# Fitting a nanobody to molybdopterin synthase

How does a binder cover nonpolar side chains when charged ones lie among them? Burying hydrocarbon is favorable, but stripping water from a charge is costly unless a polar partner replaces it. This site on the molybdopterin synthase catalytic subunit of a Phycisphaerae bacterium poses that problem. All structures and binding outcomes here are predictions, with no experiment behind them.

Target: MTIEPVIDVGLERRPVMLLTRAHSAGAGAECSFLGITRPEEHPEHGELICLEYEAHEPMAQQELRSIAEFAAERWSLLSVRLHHALGRVPVGQASVVIQVHSRHRAESFEACRWLIDELKSRVPIWKQECWERSSSWKSGVPLQTTPDSTDCQT

Starting nanobody (VHH): QVQLVESGGGLVQTGDSLRLSCAASGRTFSTVWMGWFRQAPGKERELVAAIRWYGDNTYYADFAKGRFTISRDNAKNMLYLRMSSLKPEDTAVYYCAALVPGKKEDDPSMYLYWGQGTQVTVSS

Numbering runs sequentially along each chain, without an antibody scheme. Mutations are always in the binder, and each variant is built from and compared with the current lead, initially the starting nanobody.

## 1. W33V

Problem: Is W33V, in CDR1, bad news for predicted binding?

Solution: Yes, very bad news. W33 rests against target M59 and E63 and hydrogen-bonds to the backbone of target R122. With valine, no reliable complex emerges, plausibly because it lacks the indole's breadth and hydrogen-bond donor.

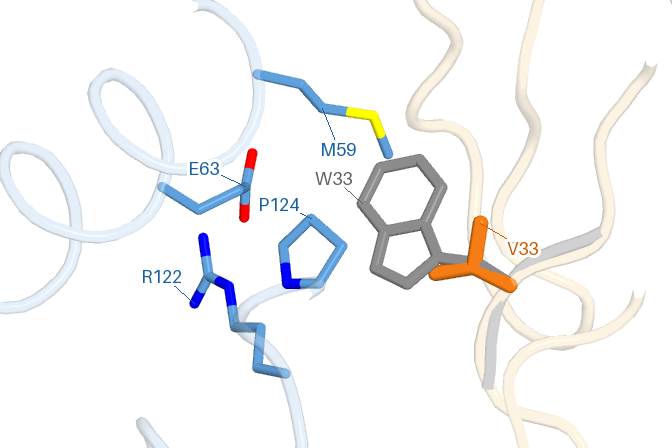
W33V laid onto the earlier pose near target M59, E63 and R122, with the old side chain gray, the new one orange and target residues blue. Dashes in these pictures mark polar contacts in a single prediction; the text counts only contacts that most of the models share.

## 2. M110F

Problem: Does M110F, in CDR3, leave predicted binding better or worse?

Solution: Neither; it looks about equal. M110 touches target S121 and pairs backbones with target K127. Phenylalanine keeps both and adds target K120, V123, I125 and W126, yet these contacts bring no clear benefit.

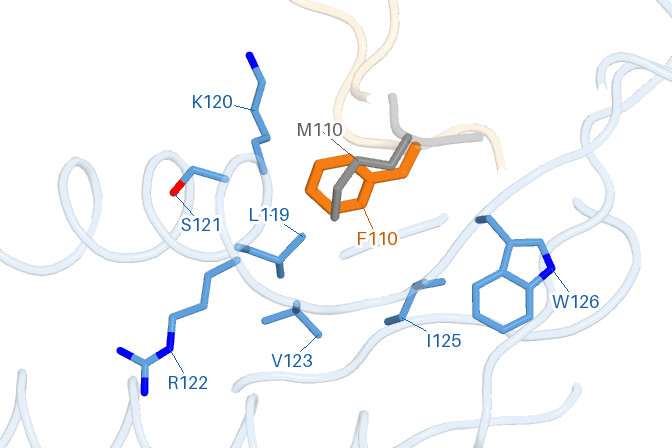
M110F with target K120, S121, V123, I125 and W126.

## 3. Y113T

Problem: Rate the predicted effect of Y113T in CDR3: helps, hurts or neutral?

Solution: Neutral. Tyrosine lies against target G140, whereas threonine only grazes target S139. The ring's contact seems dispensable.

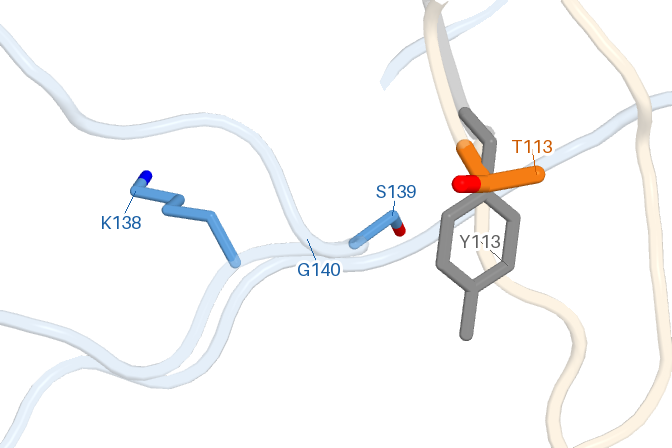
Y113T with target S139 and G140.

## 4. G102S and Y111D

Problem: Do G102S and Y111D, both in CDR3, make a better or worse predicted binder?

Solution: A far better one, which becomes the current lead. Glycine has no lasting target contact, but serine hydrogen-bonds to target K127. Aspartate replaces tyrosine's packing against that lysine with a salt bridge. Binder K104 and D106 also gain salt bridges, to target E129 and R38 respectively. Polar partners probably suit this charged patch, though neither mutation can be credited alone.

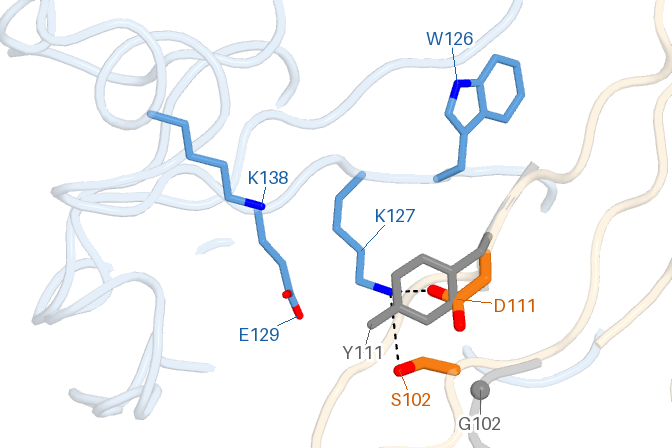
G102S and Y111D with target W126, K127 and E129.

## 5. L112I

Problem: Which way does predicted affinity move with L112I in CDR3?

Solution: Upward, and the current lead now includes I112. Both isomers touch target W126, while binder M110 gains a hydrogen bond from its backbone to target K127. Isoleucine's branching may settle the loop, but the contacts say little more.

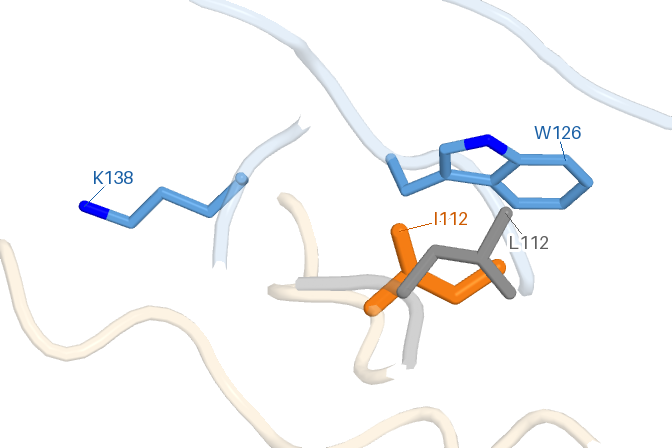
L112I with target W126 and K138.

## 6. S102P and Y113P

Problem: Are S102P and Y113P bad news for modelled binding?

Solution: Yes, severely so. S102 hydrogen-bonds to target K127 and, through its backbone, to target K120; Y113 has no persistent contact. The variant cannot be placed with confidence. Proline removes serine's hydroxyl and restricts the backbone at both positions, so either mutation could be responsible.

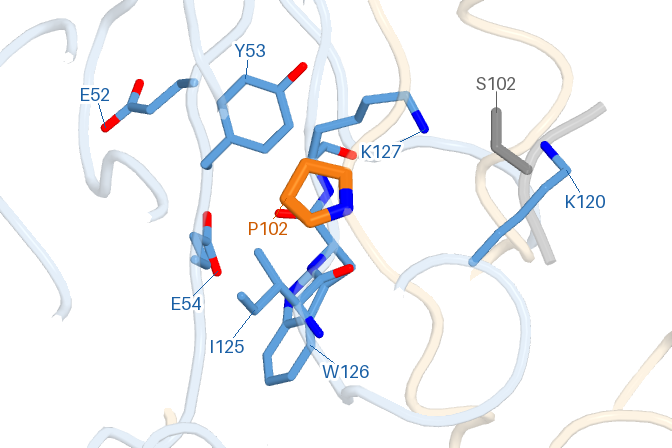
S102P laid onto the earlier pose near target Y53, K120 and K127.

## 7. Y113H

Problem: Is binding expected to be better or worse with Y113H?

Solution: About equal. Tyrosine holds no steady contact, and histidine merely brushes target S139. As with threonine, this side chain appears peripheral.

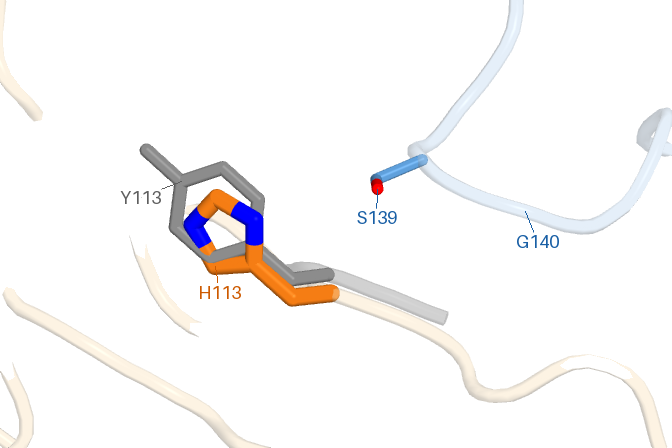
Y113H with target S139 and G140.

## 8. Y59L

Problem: Is Y59L, in CDR2, predicted to help, hurt or be neutral?

Solution: It hurts greatly. Both side chains touch target M59, so the contacts do not explain the loss. A flat ring may fit this helical surface better than branched leucine.

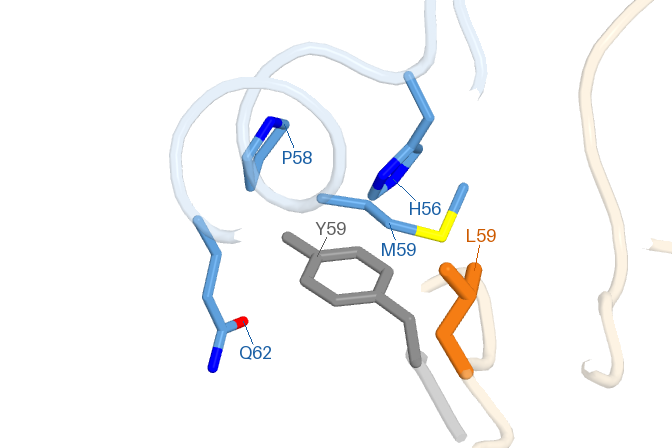
Y59L with target H56, P58, M59 and Q62.

## 9. L99V

Problem: Would you expect L99V, in CDR3, to give a better or worse binder?

Solution: A worse one, by prediction. Leucine spans target P124 and W126, but valine reaches only W126. Being one carbon shorter, it probably covers this nonpolar patch less completely.

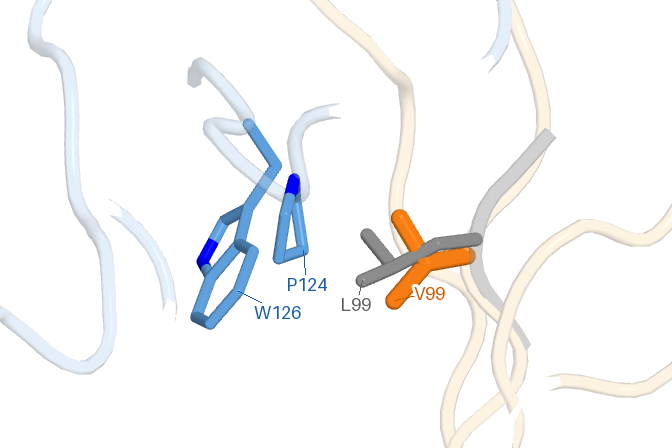
L99V with target P124 and W126.

## 10. L99G and P108R

Problem: Where does computed affinity go with L99G and P108R in CDR3?

Solution: Sharply downward. Glycine gives up target P124 and W126. Arginine trades proline's contacts with target V96, L119 and K120 for target F33, G35 and I116. The binder shifts, and its W33 loses the hydrogen bond to target R122. Lost packing and a charge in nonpolar surroundings are both plausible causes.

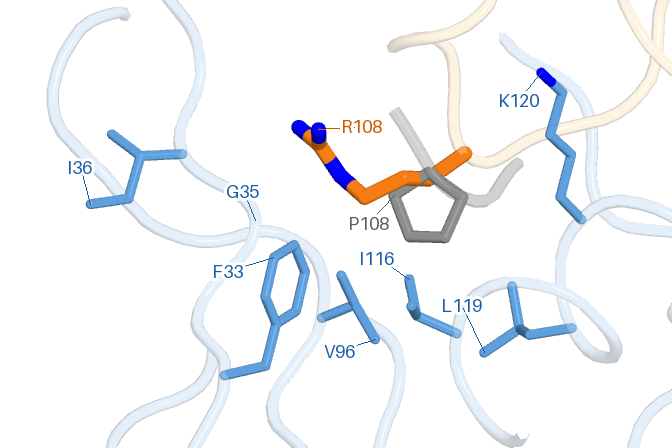
P108R with target F33, G35, V96, I116 and L119.

## 11. D107L

Problem: Is D107L, in CDR3, bad news for predicted binding?

Solution: No, neither good nor bad. Leucine loses aspartate's packing and salt bridge with target K127 but keeps the backbone's hydrogen bond to target K120. Binder D111 may already supply enough countercharge.

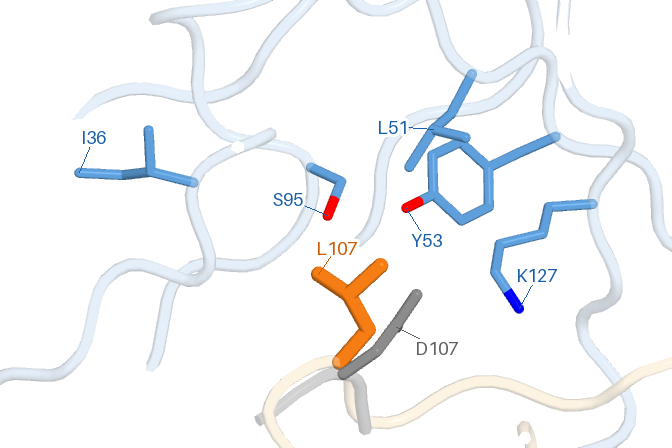
D107L with target L51, Y53 and K127.

## 12. S102D

Problem: Does S102D leave modelled binding better or worse?

Solution: Worse. Serine's hydrogen bond to target K127 becomes a salt bridge, but binder K104 loses its bridge to target E129, and binder M110 its bond to K127. With binder D107 and D111 already engaging that lysine, another carboxylate may crowd the network.

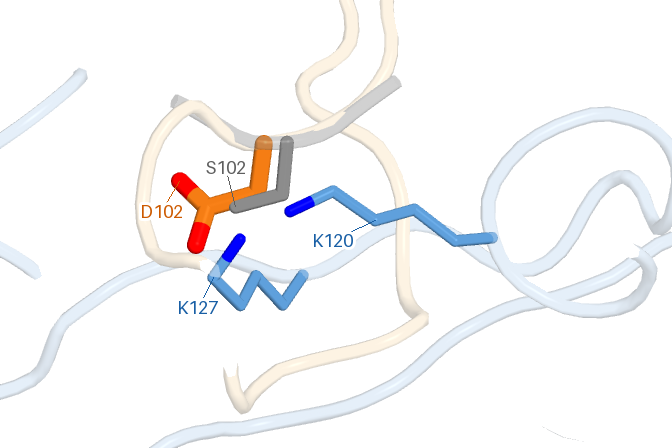
S102D with target K120 and K127.

## 13. M110I

Problem: Rate M110I for predicted binding: helps, hurts or neutral?

Solution: Hurts. Methionine now lies along target R122, V123 and P124 and pairs backbones with target I125. Isoleucine loses these, touching target K120 and pairing backbones with target K127 instead. Binder S102 and D107 both let go of K127. Branching next to the backbone, absent in methionine and phenylalanine, may fit poorly here.

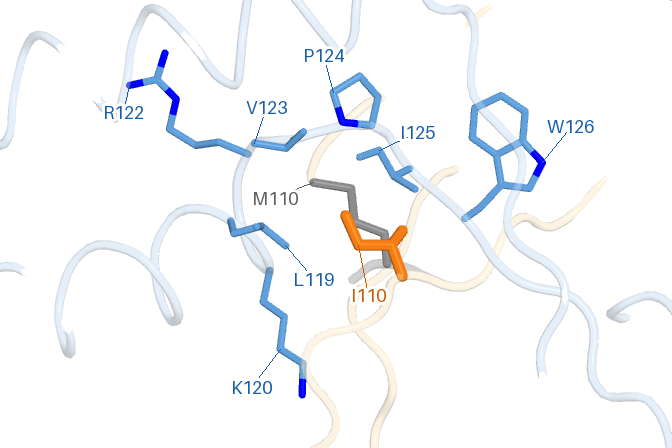
M110I with target K120, R122, V123, P124 and I125.

## 14. M110F

Problem: On the current lead, does M110F make a better or worse predicted binder?

Solution: Neither; it stays comparable. Phenylalanine preserves methionine's contacts from target R122 through I125 and extends to target S121 and W126, while binder V32 loses target S121. The ring appears to fit without adding much.

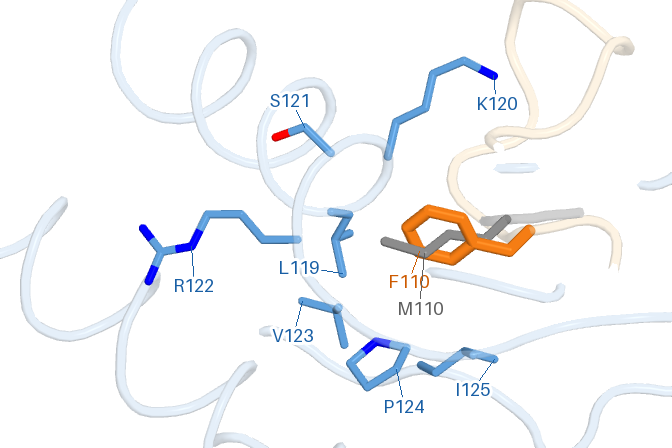
M110F with target S121, R122, V123, P124 and I125.

## 15. W33K and D111Q

Problem: In which direction do W33K and D111Q move predicted affinity?

Solution: Far downward. The mutations remove the indole that meets target M59, E63, R122 and P124, and the charge that pairs with target K127. No dependable binding arrangement results. W33V suggests that losing tryptophan could suffice, leaving the effect of D111Q unknown.

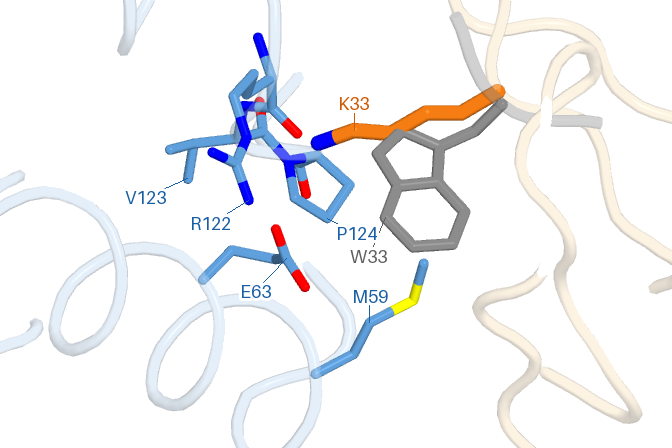
W33K laid onto the earlier pose near target M59, E63, R122 and P124.

## 16. K104D

Problem: Is K104D, in CDR3, bad news for computed binding?

Solution: No, nor is it good news. Lysine forms salt bridges with target E40 and E129, and aspartate turns to target R38 instead. Both bond to target K120 through the backbone. This mixed patch seems to offer either charge a partner.

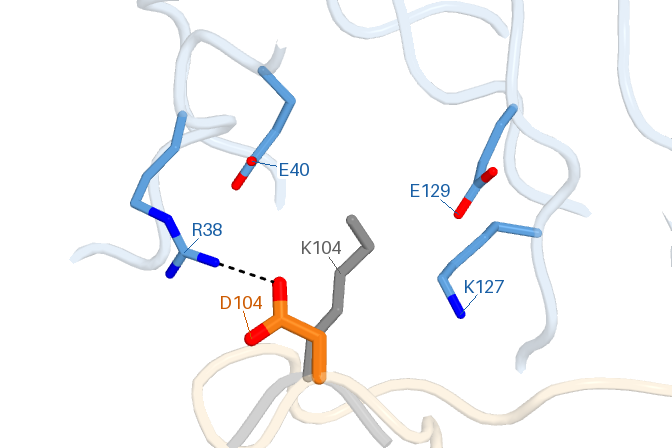
K104D with target R38, E40 and E129.

## 17. P108L

Problem: Is predicted binding better or worse with P108L?

Solution: Better, so this variant becomes the current lead. Leucine keeps proline's contacts with target V96 and L119 and adds target F33 and I116, while packing against target K120 replaces a backbone hydrogen bond. A longer, uncharged side chain probably fills this hydrophobic pocket more fully.

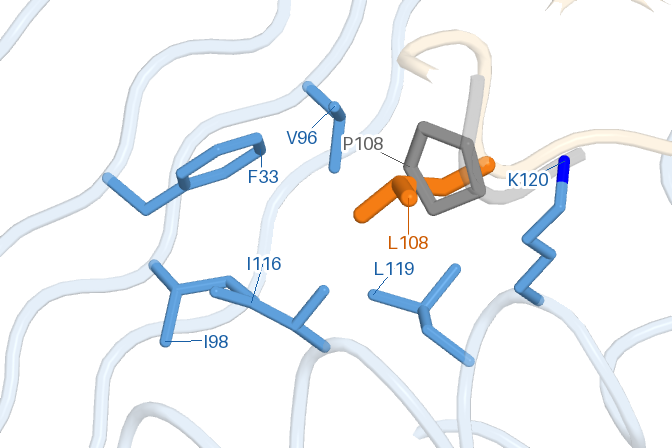
P108L with target F33, V96, I116, L119 and K120.

## 18. K104D

Problem: With L108 in place, is K104D predicted to help, hurt or be neutral?

Solution: Neutral. Aspartate gives up lysine's bridges to target E40 and E129 and its contact with target L51. It pairs with target R38 but sits near the like charge of E40. The new bridge may offset those costs.

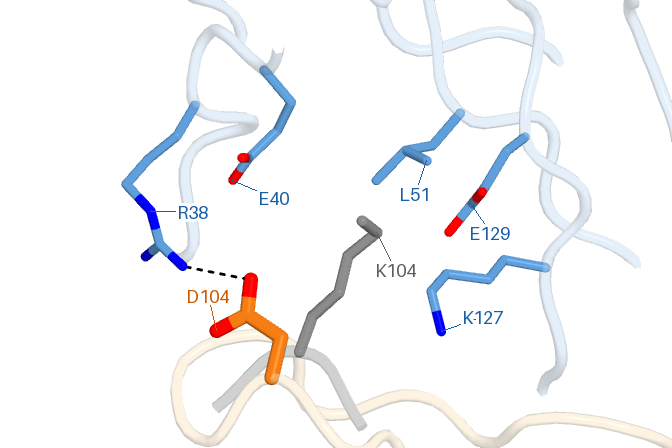
K104D with target R38, E40, L51 and E129.

## What this target wants

The best design comes from variant 17, carries G102S, P108L, Y111D and L112I, and is predicted to bind far better than the starting nanobody.

Final design: QVQLVESGGGLVQTGDSLRLSCAASGRTFSTVWMGWFRQAPGKERELVAAIRWYGDNTYYADFAKGRFTISRDNAKNMLYLRMSSLKPEDTAVYYCAALVPSKKEDDLSMDIYWGQGTQVTVSS

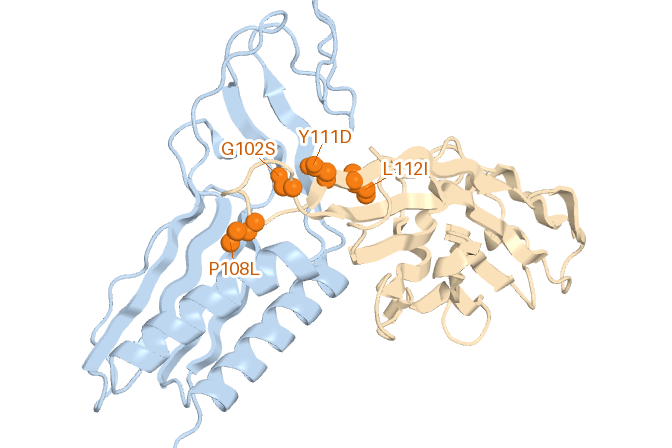
The final complex, with the target pale blue, the binder pale orange and side chains that differ from the start as orange spheres.

The predictions favor aromatic residues against the target's M59 helix: binder W33, which also bonds to the target's R122 backbone, and binder Y59. In CDR3 they favor leucine at 99 over target P124 and W126, isoleucine at 112 beside W126, leucine at 108 in the pocket of target F33, V96, I116 and L119, and methionine or phenylalanine at 110. Around target K127 they favor binder S102 and D111 together, a neutral hydroxyl with a carboxylate. Binder positions 104, 107 and 113 accept some variety.

The predictions argue against shrinking binder W33 or L99, replacing Y59 with leucine, and placing aspartate at 102 or isoleucine at 110. Proline at 102 or 113 and arginine at 108 are suspect, though seen only in double mutations. Here, fit appears to matter more than simply adding contacts or salt bridges.